# A nanobody against a DnaJ domain

The target was a DnaJ domain-containing protein from Gammaproteobacteria, possibly just one domain of it: MLNERRRQESGPAKPSEDLSTAEAYALLELKKGCSPEELKRAYRRMMNRYHPDKLASKGLPEEMMRIATEKTRKIKAAYEHLRQVHSTR

The starting binder was a nanobody (VHH) of 119 residues: EVQLVESGGGVVQPGGSLRLSCAASGSISFIFSMAWYRQAPGKQRELVALIDSFGSTDSADSVKGRFTISRVNAKDTVYLQMNSLRPEDTALYYCYMDAIVGGEDRDYWGQGTLVTVSS

The site was mostly helical and rich in basic residues, including R45, R49, K54, K58 and K71. Among them lay the nonpolar surfaces of Y50, L55, M64 and I67, with L60 in a connecting loop. The nanobody, numbered sequentially rather than by an antibody scheme, met these with F30 and F32 of CDR1, F54 of CDR2 and I100 of CDR3. Its D58 formed a salt bridge with target R45, and its D98 and D105 with target K71.

All structures and changes in binding described here were predicted, not measured. Each round applied substitutions to the working design, the best candidate up to that point.

## CDR2 and the middle of CDR3

Round 1 introduced S53F, which was predicted to destabilize the complex. Binder S53 had made a backbone hydrogen bond to target K58, whereas phenylalanine packed against that lysine. The pose shifted, with binder F30 reaching target M64 and binder F32 leaving target L55. The ring apparently did not repay the loss of the hydrogen bond and the original seating.

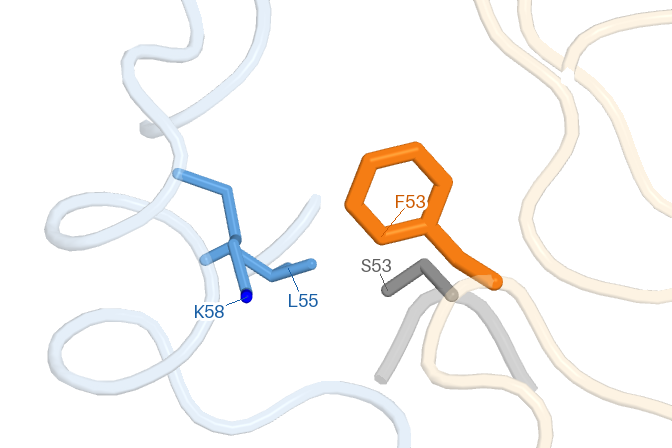
S53F beside target L55 and K58, with the old side chain in gray, the new one in orange and target residues in blue. Only one of the repeated predictions is pictured each time, with dashes for its possible hydrogen bonds; the text goes by what most predictions agree on, which may be fewer bonds.

Round 2 combined S53F+I100L, and one would expect this variant to bind far more weakly than the working design. No reliable pose emerged. Binder I100 had rested on target M64 and I67, and leucine, branching farther from the backbone, may have fitted them poorly. Since I100L was never tried alone, its share of the loss remained uncertain.

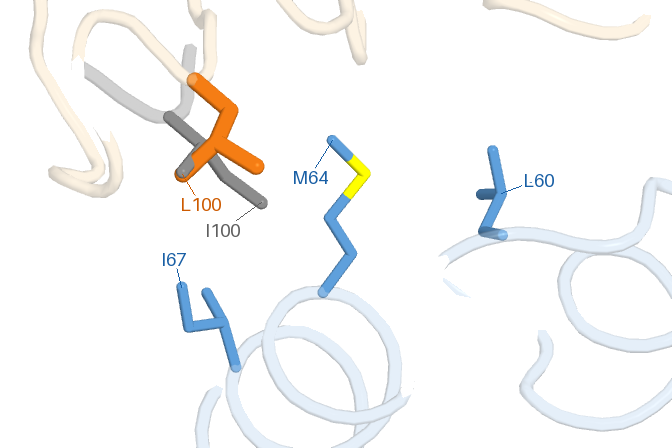
I100L with target L60, M64 and I67.

In round 3, G103L improved the predicted recognition of the target. Binder G103 had offered a backbone hydrogen bond to target R66, while leucine brought a side chain that packed on M64. Covering more of this flexible, nonpolar methionine plausibly explained the gain, even though the pose shifted and left binder D61 near the like charge of target E38. G103L entered the working design.

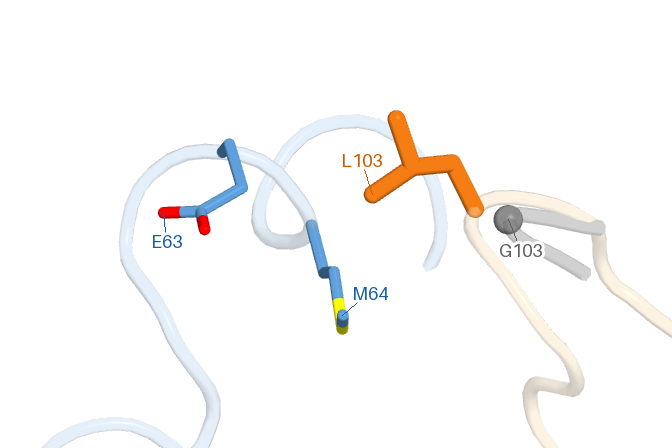
G103L with target E63 and M64.

Round 4 tried L50H, in CDR2, and the modelled complex became less stable. Binder L50 had packed on target R49; histidine kept that contact and added a hydrogen bond to it. An extra hydrogen bond need not be a net gain, because polar groups must shed water to form it, and that cost may have prevailed here. Leucine stayed.

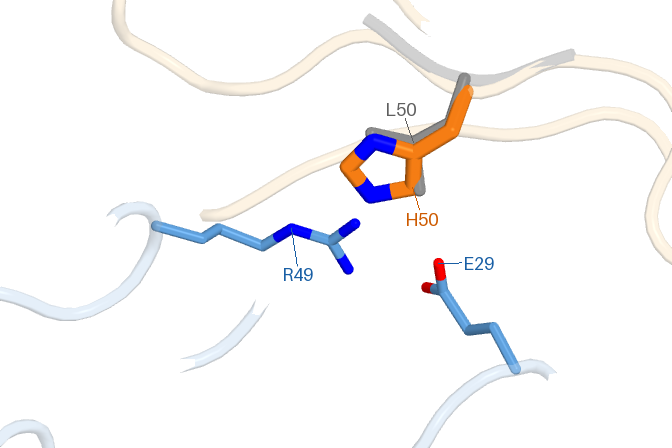
L50H with target E29 and R49.

## CDR1 and the base of CDR3

Round 5 made the substitution F30W, which would be expected to tighten binding. In the working design, binder F30 lay on target L55 and L60. Tryptophan kept these and extended over K58 and G59, its broader ring apparently suiting the place where the helix gave way to a loop. Elsewhere, binder L103 gained packing on target E63, and framework Q44 lost contact with target K31. F30W was carried forward.

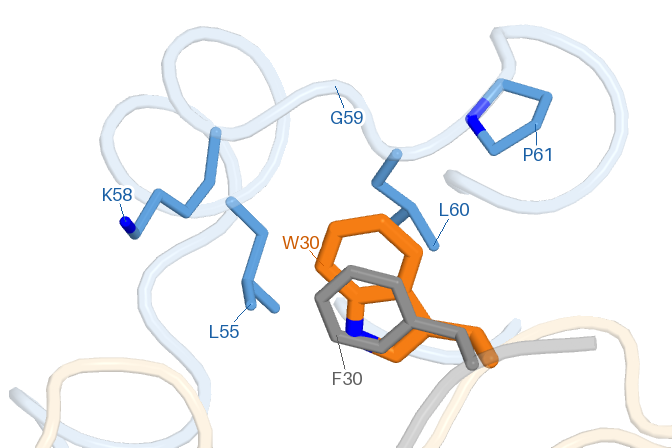
F30W against target L55, K58, G59, L60 and P61.

With D107R in round 6, predicted recognition was about equal to that of the working design. Binder D107 had no steady contact with the target, and arginine merely came near the like charge of target K71. A backbone hydrogen bond between binder L103 and target R66, seen in the working design at this stage, also disappeared. The substitution was not adopted.

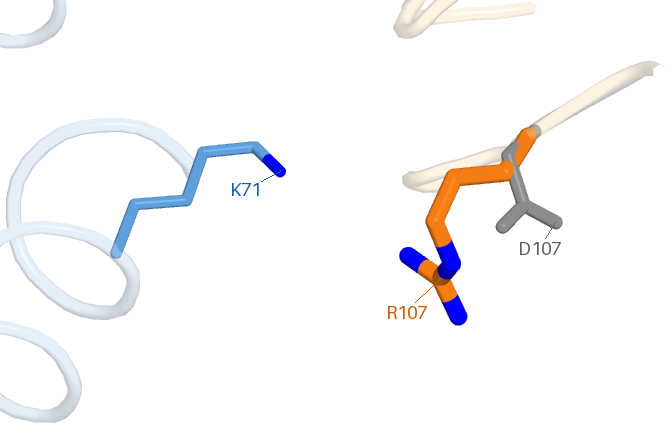
D107R with target K71.

Round 7 introduced F32I, which was computed to destabilize the complex severely. Binder F32 had spanned target Y50, L55, I67 and K71, and with isoleucine no trustworthy pose was found. Hydrophobicity alone seemed insufficient: a shorter, branched side chain presumably lacked the reach and flat face of the ring. Phenylalanine remained.

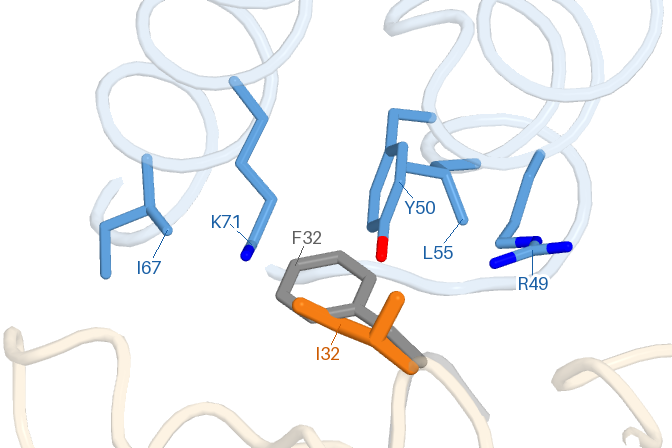
F32I laid onto the earlier design's pose, with target R49, Y50, L55, I67 and K71.

## Where CDR1 and CDR2 met the target

Round 8 returned to S53F, now alongside W30 and L103, and the variant would be expected to bind about as tightly as the working design. Binder S53 by then only grazed target L55 and K58. Phenylalanine again packed on K58, while the backbone bond from binder L103 to target R66 was lost. Unlike in round 1, position 53 had no hydrogen bond to forfeit, which may explain the milder result. Serine was kept.

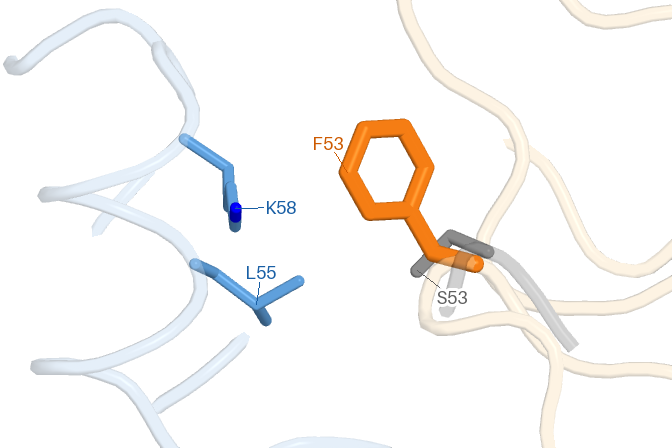
S53F with target L55 and K58.

Round 9 paired S33A+S53F, leaving predicted recognition essentially as it was. Binder residue 33 brushed target R49 whether it was serine or alanine. F53 again leaned on target K58, and binder W30 picked up target P61. These peripheral contacts seemed to be worth little, and neither substitution was adopted in this round.

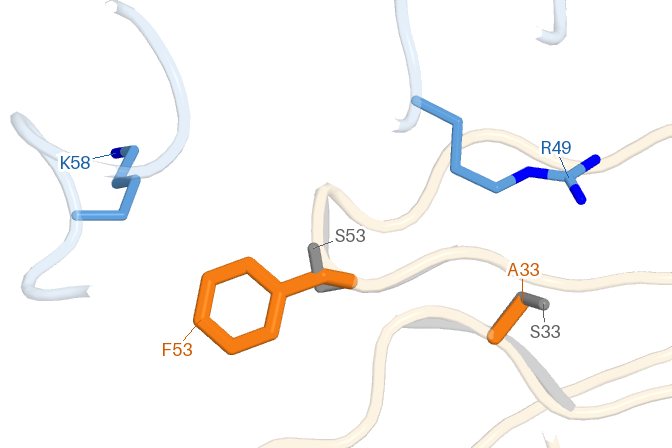
S33A+S53F with target R49 and K58, the old binder laid onto the new pose.

In round 10, F32L+D52G was predicted to destabilize the complex greatly. No credible pose remained to show what replaced the packing of binder F32 across target Y50, L55, I67 and K71, or of binder D52 on target R49. Losing the aromatic ring was a likely cause, given round 7, but glycine could also have loosened CDR2. The effects could not be separated, and both substitutions were discarded.

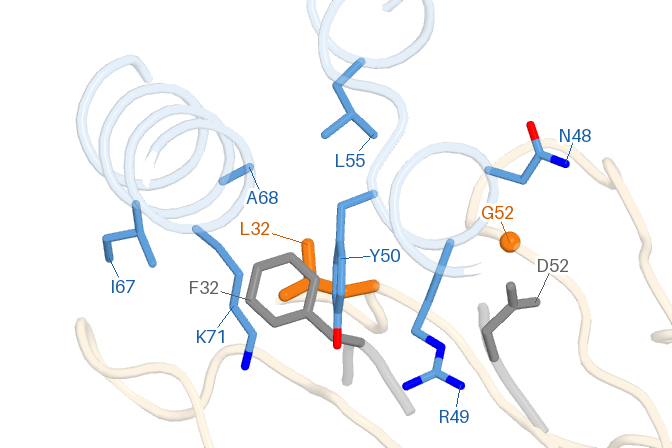
F32L+D52G with target N48, R49, Y50, L55, I67, A68 and K71.

## The charged residues around the site

Round 11 combined S33A+D107R, and one would expect this variant to bind more tightly than the working design. Binder A33 packed on target R49, which serine had only skimmed. Where D107 had lacked a steady partner, R107 formed a salt bridge with target E29, packed on L27 and hydrogen-bonded to the backbone of A26 and L27, despite lying near the positive R49 and K71. Arginine suits such a spot, since its long side chain can serve a carboxylate and backbone carbonyls together.

The surroundings adjusted too. Binder Y96 packed on and hydrogen-bonded to target E29, binder F32 exchanged target I67 and K71 for R49, and binder L50 left R49. D107R alone had made no difference, nor had S33A beside S53F, so the gain appeared to depend on the pair. Perhaps the smaller alanine let the binder settle where arginine could reach E29. Both joined the working design.

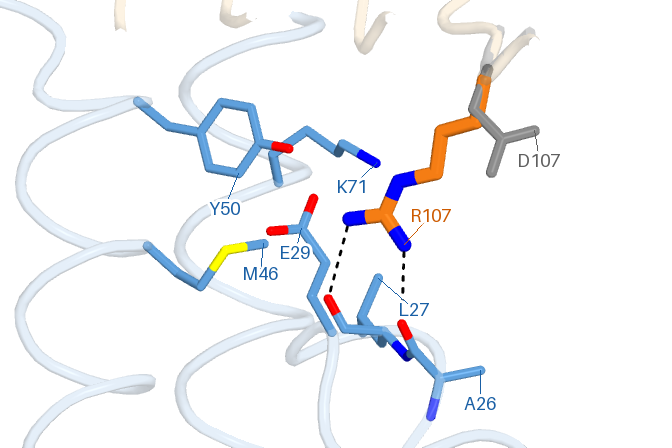
D107R with target A26, L27, E29, M46, Y50 and K71, the old binder laid onto the new pose.

In round 12, D105N left the computed recognition about the same. Binder D105 had formed a salt bridge with target K71 and packed on both K71 and I67. Asparagine lost I67 but still packed on the lysine and hydrogen-bonded to it, suggesting that a neutral polar partner was sufficient. The working design retained aspartate.

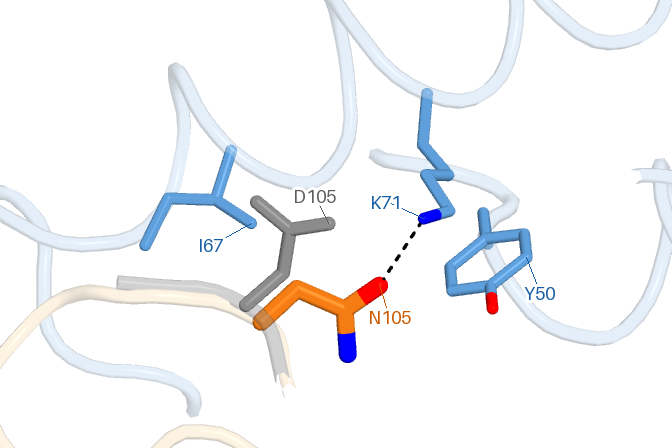
D105N with target Y50, I67 and K71.

Round 13 introduced F54Y+D58S, both in CDR2, and was predicted to destabilize the complex. Binder F54 had packed on target R49, K54, L55 and K58; tyrosine added a hydrogen bond to the R49 backbone but lost L55. Binder D58 had formed a salt bridge with target R45, whereas serine found no lasting contact. Either loss could have been responsible, and the pair was set aside.

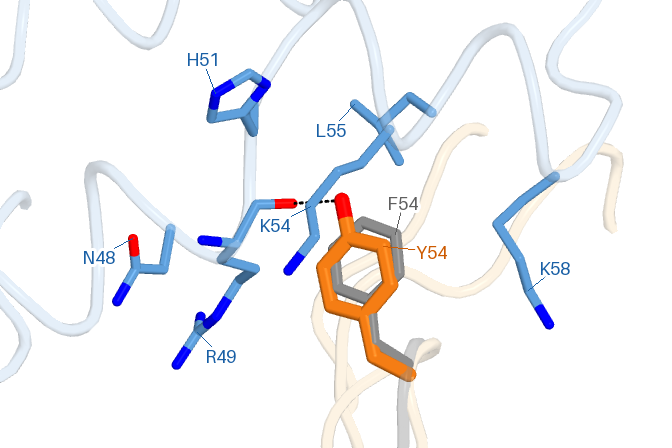
F54Y with target N48, R49, H51, K54, L55 and K58.

## The L55 surface and its neighbours

Round 14 tried S53N, which would be expected to bind about as well as the working design. Binder S53 lay at the fringe of target L55 and K58, and asparagine only skimmed K58, while binder W30 gained contact with target P61. Position 53 again seemed to contribute little in this setting, and serine stayed.

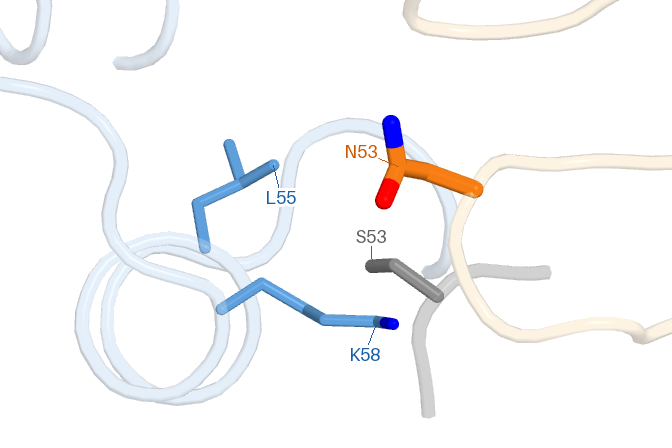
S53N with target L55 and K58.

Round 15 made the reversion W30F, and predicted recognition was far poorer than in the working design. Phenylalanine retained target L55, K58 and L60 but no longer covered G59. Binder F32 gained target A68 and K71, and binder S53 regained its backbone bond to K58. However, binder F54 left target R49, and binder R107 moved away from R49 and lost its salt bridge to E29. The small local change hardly explained so large a loss; tryptophan may also have held the binder in a position that supported distant contacts. W30 was kept.

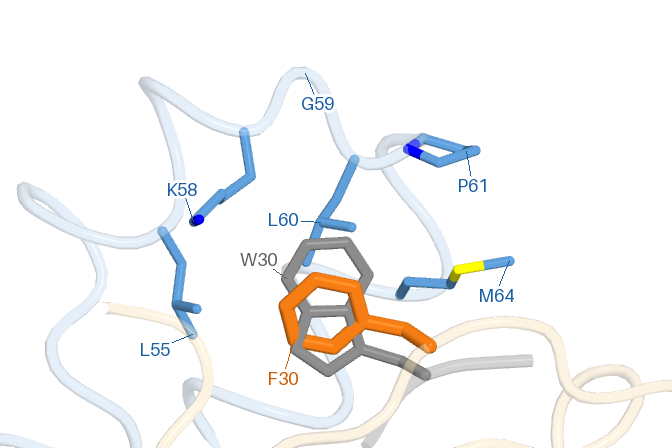
W30F against target L55, K58, G59, L60, P61 and M64.

Round 16 introduced F32D, which was predicted to destabilize the complex profoundly. Binder F32 had packed on target R49, Y50 and L55, and the aspartate variant yielded no dependable pose. Although the site was basic, a short carboxylate evidently could not replace that packing. Like isoleucine and leucine, it lacked the ring, and it would also have been costly to bury.

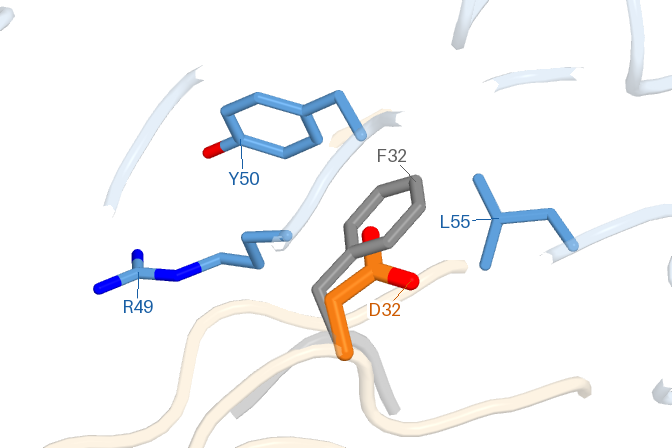
F32D laid onto the earlier design's pose, with target R49, Y50 and L55.

## What the target wants from a binder

The best design was that of round 11, carrying F30W+S33A+G103L+D107R. It had a confidently modelled interface and was predicted to bind far better than the starting nanobody.

Its sequence was: EVQLVESGGGVVQPGGSLRLSCAASGSISWIFAMAWYRQAPGKQRELVALIDSFGSTDSADSVKGRFTISRVNAKDTVYLQMNSLRPEDTALYYCYMDAIVGLEDRRYWGQGTLVTVSS

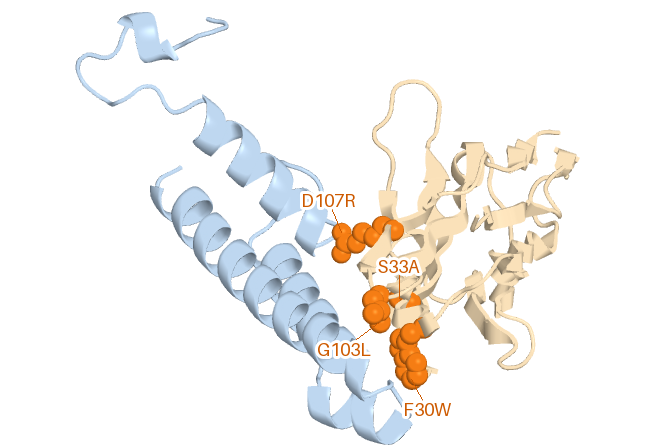
The whole final complex, with the target in pale blue, the binder in pale orange and the side chains that differ from the start as orange spheres.

The predictions favored an interface carried by aromatic side chains around target L55: tryptophan at binder position 30, reaching over K58, G59 and L60, and phenylalanine at 32, against R49, Y50 and L55. Beside them, they favored aliphatic cover for target M64 and I67, supplied by binder L103 and I100, although the evidence for I100 came only from a paired substitution. Binder F54 and the salt bridge from binder D58 to target R45 were likewise supported only jointly.

At the polar edge, the predictions favored alanine at 33 together with arginine at 107, which engaged target E29 and the backbone of A26 and L27. Position 105 accepted aspartate or asparagine opposite target K71, and position 53 became tolerant once its backbone hydrogen bond had gone. The changes to avoid were a smaller ring at 30, a nonaromatic residue at 32 and histidine in place of leucine at 50.